# Substitutions in a minibinder against a DUF7878 domain-containing protein

The target is a DUF7878 domain-containing protein.

Target sequence: MLLTYDALDLTEVRGRAPVDVLAGVDAGFRVVDGDRVVYEDPSFPVVELAWSLLRWLDQPDRGDFVFDSMSFEEPGALTVRRQGAGWVFGSVFVPDVASDPVSWGEVERSVRAFTRRVTADLTAVGLDATDALRYPPAR

Starting binder sequence: MRRIYIVAPRSFLDRVLEVIRGSPEPLRAILRVYRDTTIVELEGGDPAYFESLRIRAWVFEDD

The two are predicted to dock like this:
């Protein structure tokens, strides 16, 4: 599985708080299974997604991931759900399309590769990636 | 000084503003509107008031 995006778009960032980075930084985003695009969005909150995925991976129990984004009226723009012995990437916005089931090890590798890229790209543009991606959860 | 951030999808901006106007105490607020999200930065205020809302919103507390 590959979670990938184009260049970070910071043109709308108007504040210096971590929430401004989570909410104000966008990119064209794609979820790719081999040669097949499972989900894509030309302007997606990739920093908020990385923040949410890292928190999900830190949980002791392996529950389903349902992206409950501050930028969407409805949760589930990205989902990672158990299906049998494997895990399936999908979106509530494209209910007829999902990845083939993959192992947890592949889920973790794919998510961590994505979050490492977000970290590197934030750092490259002079933002504090640790401050944004480790921002405490909502109350 | 404590800061409170009320964050919601941009489509819920009017609901967020209505809640702020209904606060039992006057609030000093700064509004930032992004493509798909709105952030209201409050100096002070009671997080519990905002958490009682029936709107889809996230409440962050920051030192």
């Amino acid at each position: 599985m590959l979670l990938t995006y184009d260049a970070l778009d910071l043109t709308e960032v108007r504040g210096r708080a971590p929430v401004d980075v989570l909410a104000g930084v966008d990119a064209g985003f794609r979820v790719v299974d081999g040669d097949r695009v499972v989900y894509e969005d030309p302007s997606f909150p990739v920093v908020e997604l990385a923040w949410s995925l890292l928190r999900w991976l830190d949980q002791p129990d392996r529950g389903d991931f349902v992206f409950d984004s501050m930028s969407f009226e409805e949760p589930g723009a990205l989902t990672v759900r158990r299906q049998g012995a494997g895990w399936v990437f999908g979106s509530v916005f494209v209910p007829d399309v999902a990845s083939d089931p993959v192992s947890w090890g592949e889920v973790e590798r794919s998510v961590r590769a994505f979050t490492r890229r977000v970290t590197a790209d934030l750092t490259a543009v002079g933002l504090d990636a640790t401050d944004a991606l480790r921002y405490p959860p909502a109350r | 000084m404590r800061r409170i951030y009320i964050v919601a999808p941009r489509s819920f901006l009017d609901r967020v503003l209505e809640v702020i106007r209904g606060s039992p105490e006057p609030l000093r607020a700064i509004l930032r509107v992004y493509r798909d999200t709105t952030i209201v930065e409050l100096e002070g205020g009671d997080p519990a008031y905002f958490e009682s809302l029936r709107i889809r919103a996230w409440v962050f507390e920051d030192d």

All structures and outcomes below are computational predictions, not laboratory measurements.

## Round 1

Binder Pro9 changes to Met, Tyr34 to Ser, Arg56 to Lys and Phe60 to Gln. In the starting design, which is the parent, Pro9 rests on target Met70, Phe72 and Glu73, and Tyr34 hydrogen-bonds to target Asp20. Arg56 forms a salt bridge with target Asp68, while Phe60 lies among target Val19, Trp51, Met70 and Tyr135.

The variant is strongly disfavored by the calculation, with no reliable binding geometry. Removing two aromatic side chains probably costs considerable packing, although the individual effects cannot be separated.

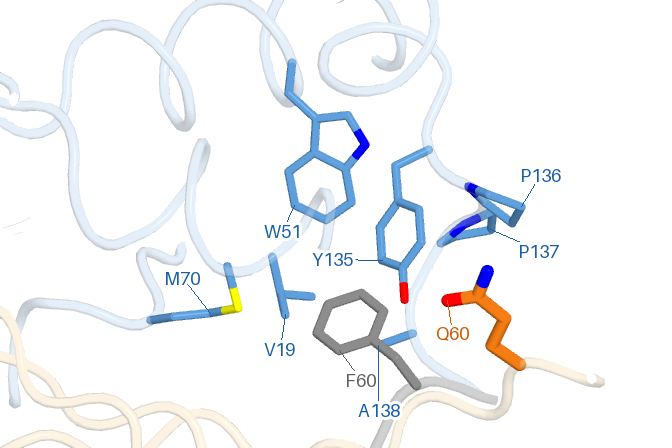
Phe60 to Gln, overlaid on the parent's pose near target Val19, Trp51 and Tyr135, with the old side chain gray, the new one orange and target residues blue. These views use one predicted model apiece and draw its polar contacts as dashes; some don't hold up in repeat predictions, and the text doesn't count them.

## Round 2

The binder substitutions are Arg32 to His, Tyr34 to Trp, Phe60 to Val and Glu61 to Leu. Arg32 and Glu61 form salt bridges with target Asp20 and Arg139, respectively. Tyr34 also engages Asp20, and Phe60 covers the hydrophobic patch around target Val19.

The predicted loss is large, and the binder cannot be placed with confidence. Plausibly, neither His nor Trp reproduces the bonding to Asp20, and Val is too small to replace the phenyl ring.

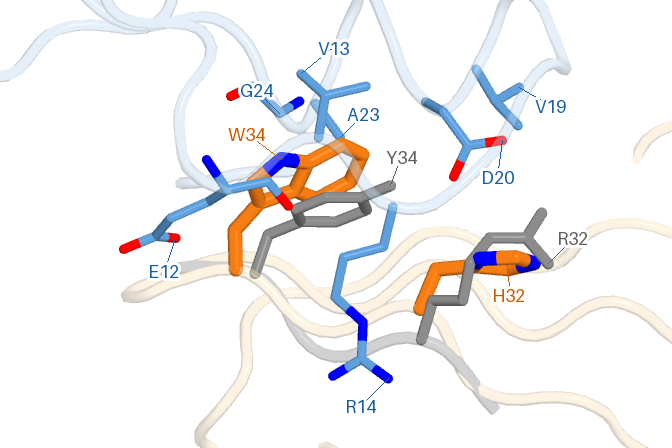
Tyr34 to Trp and Arg32 to His, overlaid on the parent's pose near target Glu12, Arg14 and Asp20.

## Round 3

Binder Thr37 changes to Ser and Glu51 to Ile. Thr37 touches target Ala23 and Met70 and hydrogen-bonds to Ser71; Glu51 pairs with target Arg139.

This variant underperforms in silico. Ser37 only grazes the threonine's former partners, while Ile51 contacts target Ala138 and Arg139 without a salt bridge. Either change could account for the loss.

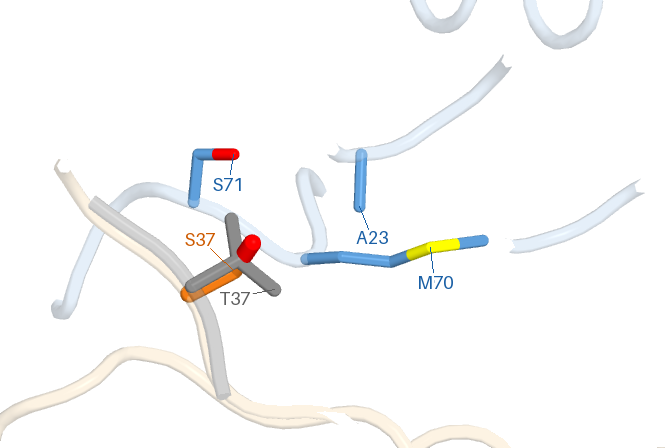
Thr37 to Ser beside target Ala23, Met70 and Ser71.

## Round 4

This round changes binder Tyr34 to Phe, Arg35 to Ala, Asp36 to Ser and Glu51 to Arg. Tyr34 hydrogen-bonds to target Asp20 and the backbone of Arg14 and Gly15. Arg35 bonds to target Glu12 and Ser43, Asp36 touches target Ser71, and Glu51 pairs with target Arg139.

The combination is expected to hurt substantially. Phe34 retains some packing but no hydrogen bonds, Ala35 keeps only its backbone bond to Glu12, and Ser36 still meets Ser71. Arg51 disengages, perhaps repelled by Arg139. The missing polar interactions, including those of the tyrosine hydroxyl, are a likely cause.

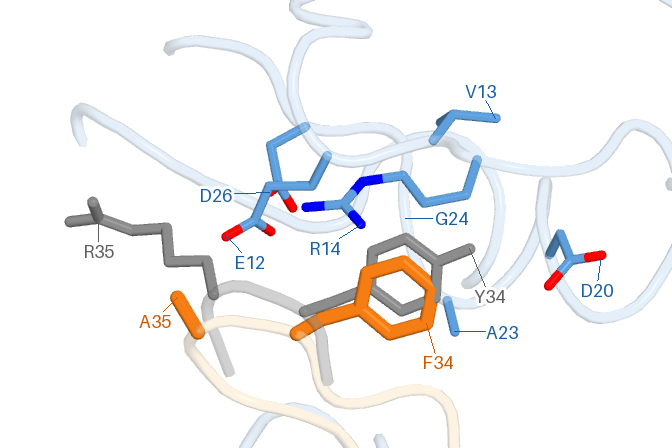
Tyr34 to Phe and Arg35 to Ala near target Glu12, Arg14 and Asp20.

## Round 5

Binder Pro9 changes to Asn and Arg32 to Met. The proline lies against target Met70, Phe72 and Glu73; the arginine runs along target Arg14 and Gly15 and pairs with Asp20.

The calculation heavily disfavors the pair and yields no dependable pose. Met cannot form the salt bridge, and Asn lacks proline's rigid nonpolar ring, so both may contribute.

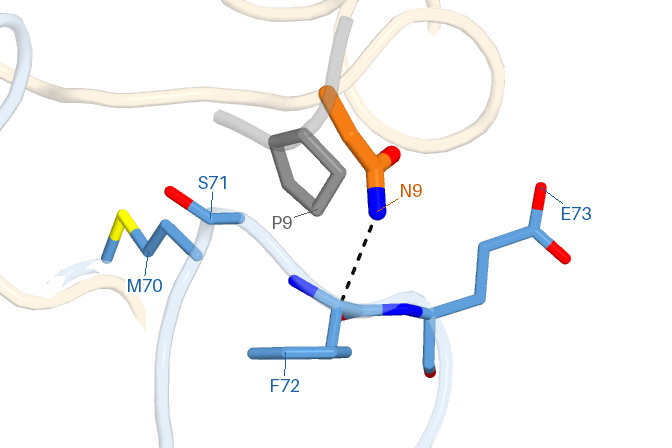
Pro9 to Asn near target Met70, Phe72 and Glu73.

## Round 6

The binder substitutions are Val7 to Leu, Phe12 to His, Val59 to Leu and Phe60 to Gln. Val7 touches target Met70, Phe12 touches target Glu73, and Val59 shares a backbone hydrogen bond with target Arg139. Phe60 occupies the hydrophobic patch.

A large predicted loss follows. Leu7 adds contact with target Val19, His12 loses touch with the target, and the backbone bond of Leu59 shifts to target Ala138. Gln60 retains only target Tyr135, which suggests that a polar amide is a poor replacement for the ring.

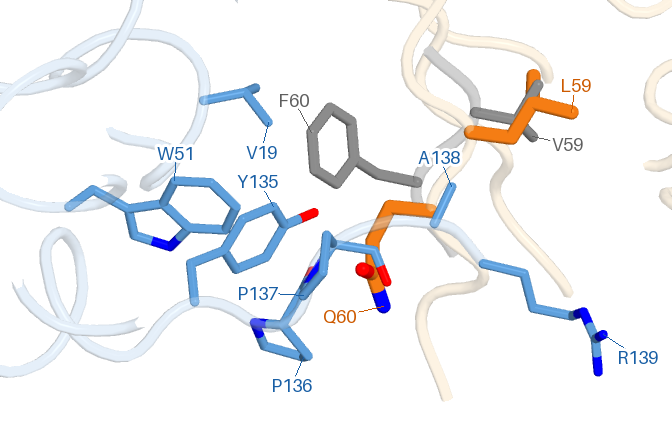
Phe60 to Gln and Val59 to Leu near target Val19, Trp51, Tyr135 and Ala138.

## Round 7

Binder Arg56 changes to Asp and Asp62 to Asn. Besides pairing with target Asp68, Arg56 hydrogen-bonds to the backbone of target Ser69, Phe72 and Glu73. Asp62 leans on target Tyr135.

These substitutions are expected to hurt. Asp56 makes no lasting contact, and Asn62 only brushes Tyr135. A short, negative side chain probably suits this acidic target loop poorly, since it cannot donate the hydrogen bonds that arginine supplies.

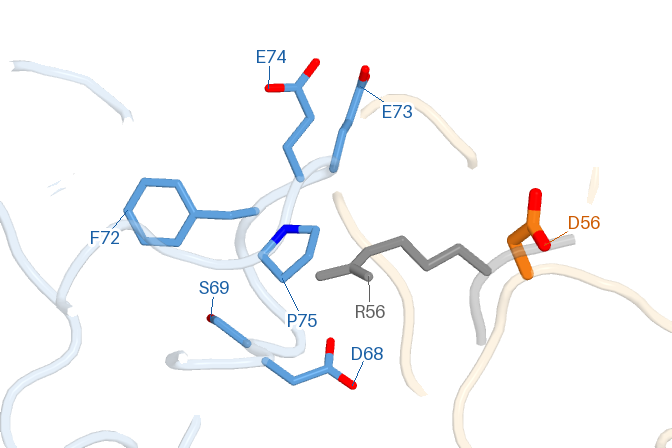
Arg56 to Asp beside target Asp68, Ser69, Phe72 and Glu73.

## Round 8

This round changes binder Val7 to Leu, Ile20 to Val, Thr37 to Ser and Trp58 to His. The strand residues Val7, Thr37 and Trp58 all touch target Met70, and Trp58 also meets target Asp68, Ser69 and Ala138. Ile20, in the first helix, has no consistent target contact.

The variant outperforms the parent in silico and becomes the new parent, carrying all four substitutions forward. Leu7 spans target Val19 and Met70, while His58 contacts target Trp51 and Met70 and hydrogen-bonds to the Asp68 backbone. Ser37 makes only slight contact, and Val20 stays off the interface. Added packing at position 7 and the new bond at 58 may explain the gain, but neither is tested alone.

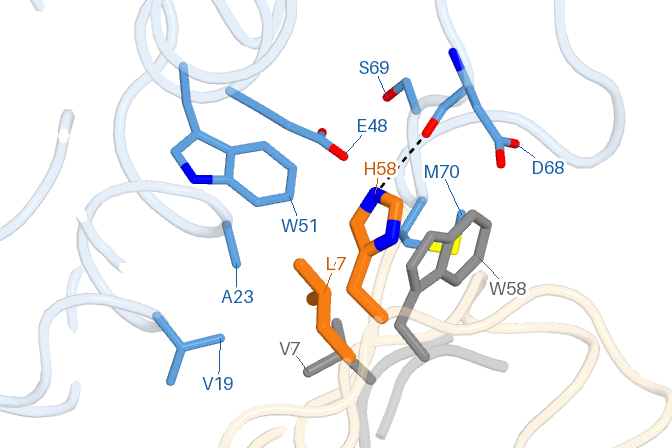
Trp58 to His and Val7 to Leu among target Val19, Trp51, Asp68 and Met70.

## Round 9

Binder Arg35 changes to Lys, Ile39 to Phe, Val59 to Ala and Phe60 to Ile. In the new parent, Arg35 bonds to target Ser43, Ile39 rests on target Val19, Asp20 and Ala23, and Val59 pairs with the target backbone at Ala138. Phe60 sits among target Val19, Leu22, Trp51 and Tyr135 through Pro137.

The design underperforms severely in silico, with no trustworthy placement. Because positions 39 and 60 remain hydrophobic, shape may be responsible: Phe39 could crowd the target helix while Ile60 underfills the patch.

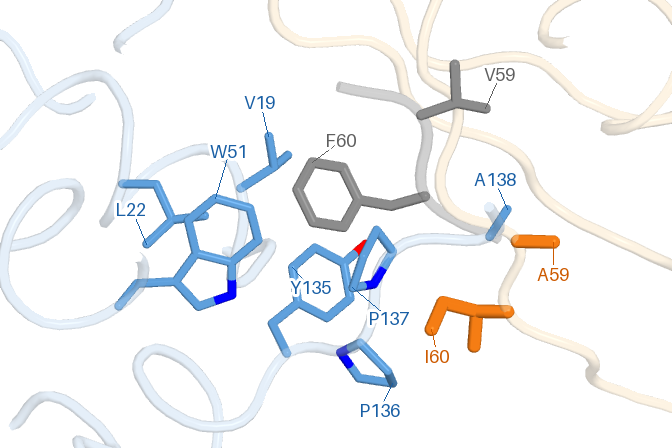
Phe60 to Ile and Val59 to Ala, overlaid on the parent's pose near target Leu22, Trp51 and Ala138.

## Round 10

The binder substitutions are Arg35 to Tyr, Glu51 to Asp, Phe60 to Asp and Asp62 to Thr. Arg35 and Asp62 hydrogen-bond to target Ser43 and Tyr135, respectively. Glu51 touches target Ala138 and Arg139, and Phe60 fills the hydrophobic patch.

This set is strongly disfavored by the calculation, and the pose is uncertain. Placing a carboxylate in the nonpolar surroundings of position 60 is a likely contributor.

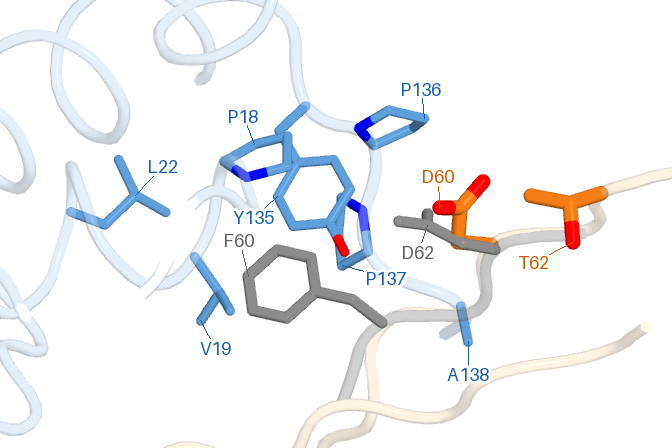
Phe60 to Asp and Asp62 to Thr, overlaid on the parent's pose near target Val19, Leu22 and Tyr135.

## Round 11

Binder Val33 changes to Arg and Ala57 to Ser. The Val33 backbone hydrogen-bonds to target Arg14, while the loop residue Ala57 just reaches target Met70.

The result is a large predicted loss, without a well-defined complex. A new positive charge near Arg14 may be repelled, but there are no reliable contacts to confirm this.

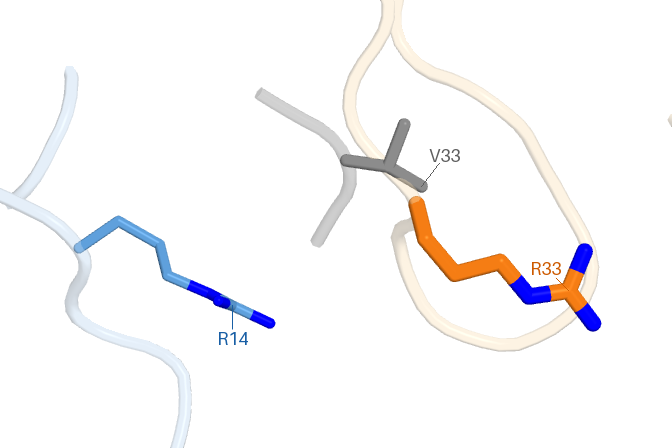
Val33 to Arg beside target Arg14.

## Round 12

This round changes binder Leu7 to His, Ala8 to Pro, Arg32 to Leu and Glu61 to Ser. Leu7 contacts target Val19 and Met70, and Arg32 pairs with target Asp20. Ala8 and Glu61 skim target Met70 and Ala138, respectively.

The substitutions are expected to hurt greatly, and no credible pose emerges. Proline may distort the first strand, His brings polarity to a nonpolar contact, and Leu32 cannot keep the salt bridge.

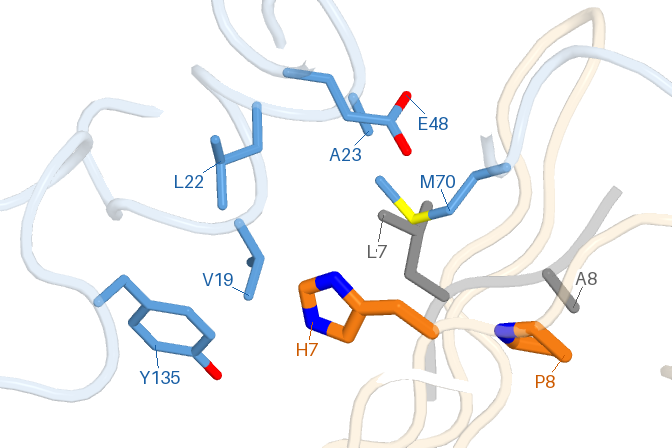
Leu7 to His and Ala8 to Pro near target Val19, Leu22 and Met70.

## Round 13

Binder Tyr5 changes to Asp, Arg32 to Gln, Val33 to Met and Asp62 to Glu. Tyr5 covers target Ala17 and Val19, and Arg32 pairs with target Asp20. Val33 and Asp62 hydrogen-bond to target Arg14 and Tyr135, respectively.

In silico, the variant underperforms by a wide margin. Asp5 keeps Val19 and bonds to Tyr135 but loses Ala17, while Met33 preserves the backbone bond. Gln32 lacks the salt bridge, and Glu62 hardly reaches Tyr135. Binder Glu41 now lies close to target Asp20, so removing the arginine may also leave repulsion between these acids uncompensated.

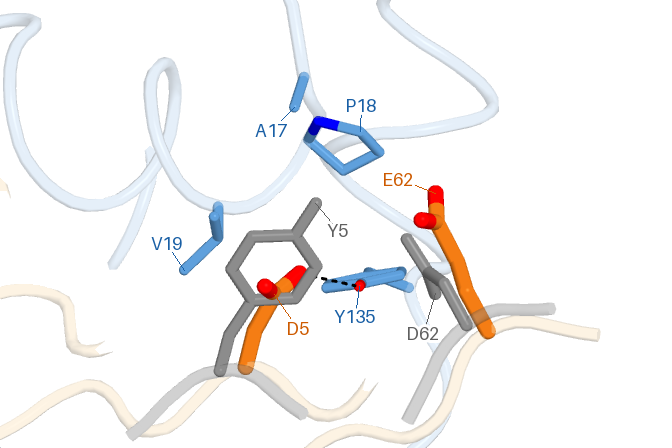
Tyr5 to Asp and Asp62 to Glu near target Ala17, Val19 and Tyr135.

## Round 14

In the binder's second helix, Pro47 changes to Ala and Glu51 to Ile. Pro47 has no persistent target contact in the parent, and Glu51 touches target Ala138 and Arg139 without its original salt bridge.

The calculation favors this variant, which becomes the parent. Ile51 keeps both contacts and Ala47 grazes Ala138, while binder Arg32 and Arg56 add packing against target Asp20 and Glu73, respectively. In contrast to round 3, Ile51 has no salt bridge to sacrifice, which may make it more acceptable. The local contacts do not show which substitution is responsible.

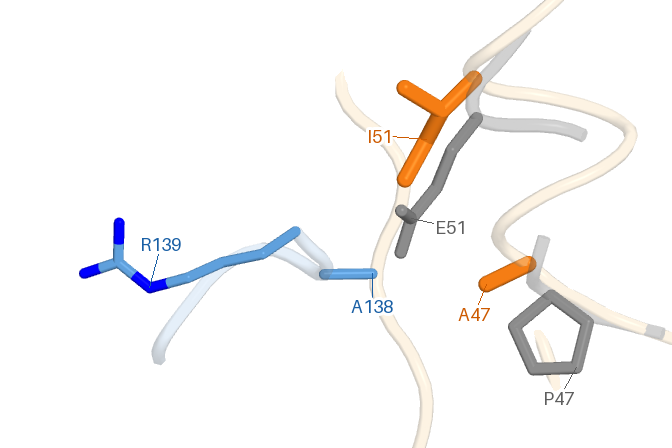
Glu51 to Ile and Pro47 to Ala beside target Ala138 and Arg139.

## Round 15

Binder Leu7 changes to Phe and Val33 to Leu. Leu7 lies against target Val19 and Met70, and Val33 bonds through its backbone to target Arg14.

The pair is about neutral in silico, so the parent is retained. Leu33 keeps the backbone bond, and Phe7 additionally reaches target Leu22, Ala23 and Glu48. However, binder Phe60 loses Leu22 and binder Pro9 loses target Phe72, so the larger ring may simply redistribute packing.

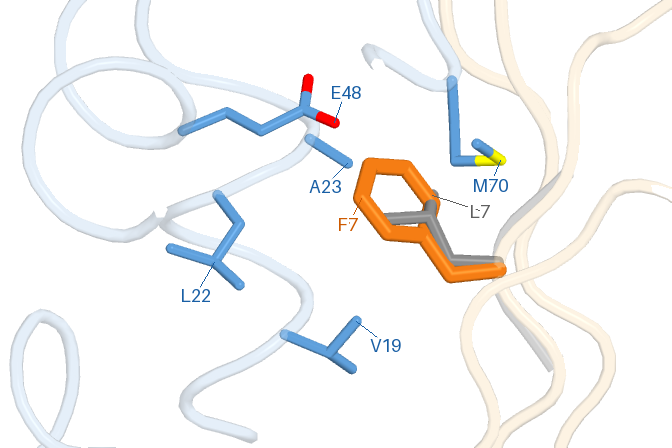
Leu7 to Phe among target Val19, Leu22, Ala23, Glu48 and Met70.

## Round 16

Binder Ala8 changes to Thr and Ala57 to Ser. Both alanines make only glancing contact with target Met70.

The outcome is a predicted loss. The new side chains remain at the margin of Met70, so local contacts offer no explanation. Binder Ile51 loses target Ala138 and Arg139, possibly reflecting a shift in the binder's fold or position.

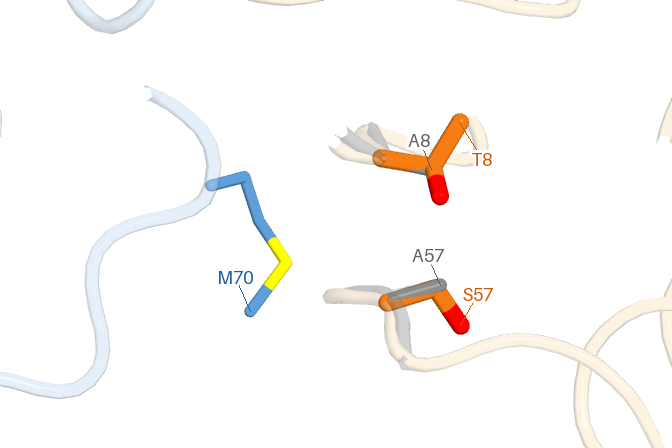
Ala8 to Thr and Ala57 to Ser near target Met70.

## Final design and what the predictions favor

The best design comes from round 14. It outperforms the start in silico, has a confidently predicted interface, and carries Val7 to Leu, Ile20 to Val, Thr37 to Ser, Pro47 to Ala, Glu51 to Ile and Trp58 to His.

Final binder sequence: MRRIYILAPRSFLDRVLEVVRGSPEPLRAILRVYRDSTIVELEGGDAAYFISLRIRAHVFEDD

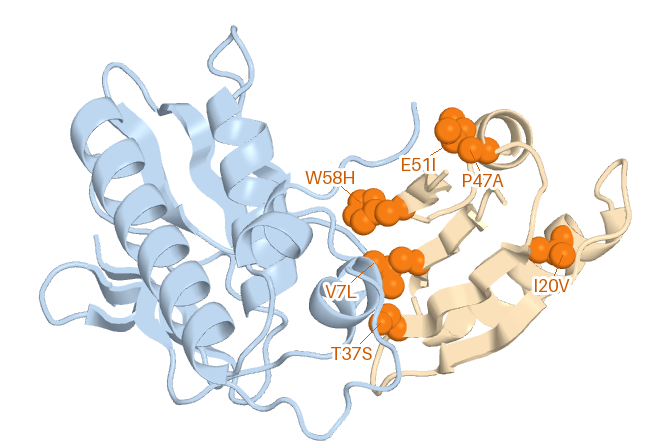
The final complex, with the target pale blue, the binder pale orange and side chains that differ from the start as orange spheres.

Because every round combines substitutions, preferences at single positions are inferred. The predictions favor nonpolar coverage of target Val19, Leu22, Trp51 and Met70. The binder supplies this with Phe60, supported by Tyr5, Pro9, Ile39 and Leu7, where Phe also appears tolerated. His58 combines packing with a hydrogen bond to the target backbone.

Around this patch, the predictions favor positive charges and hydrogen-bond donors facing the target's acids: binder Arg32 and Tyr34 at target Asp20, and binder Arg56 at target Asp68 and the adjoining loop. Binder positions 33 and 59 contribute backbone bonds, and Asp62 bonds to target Tyr135. Binder Ser37 and Ile51 appear to depend on context, since they are disfavored as a pair in the starting design yet both occur in the final one.

Every variant that replaces binder Arg32, Tyr34 or Phe60 shows a large predicted loss. The calculations therefore favor keeping these residues, and avoiding polar or undersized side chains at position 60, an acid at 56 and, more tentatively, a positive charge at 33 or proline at 8.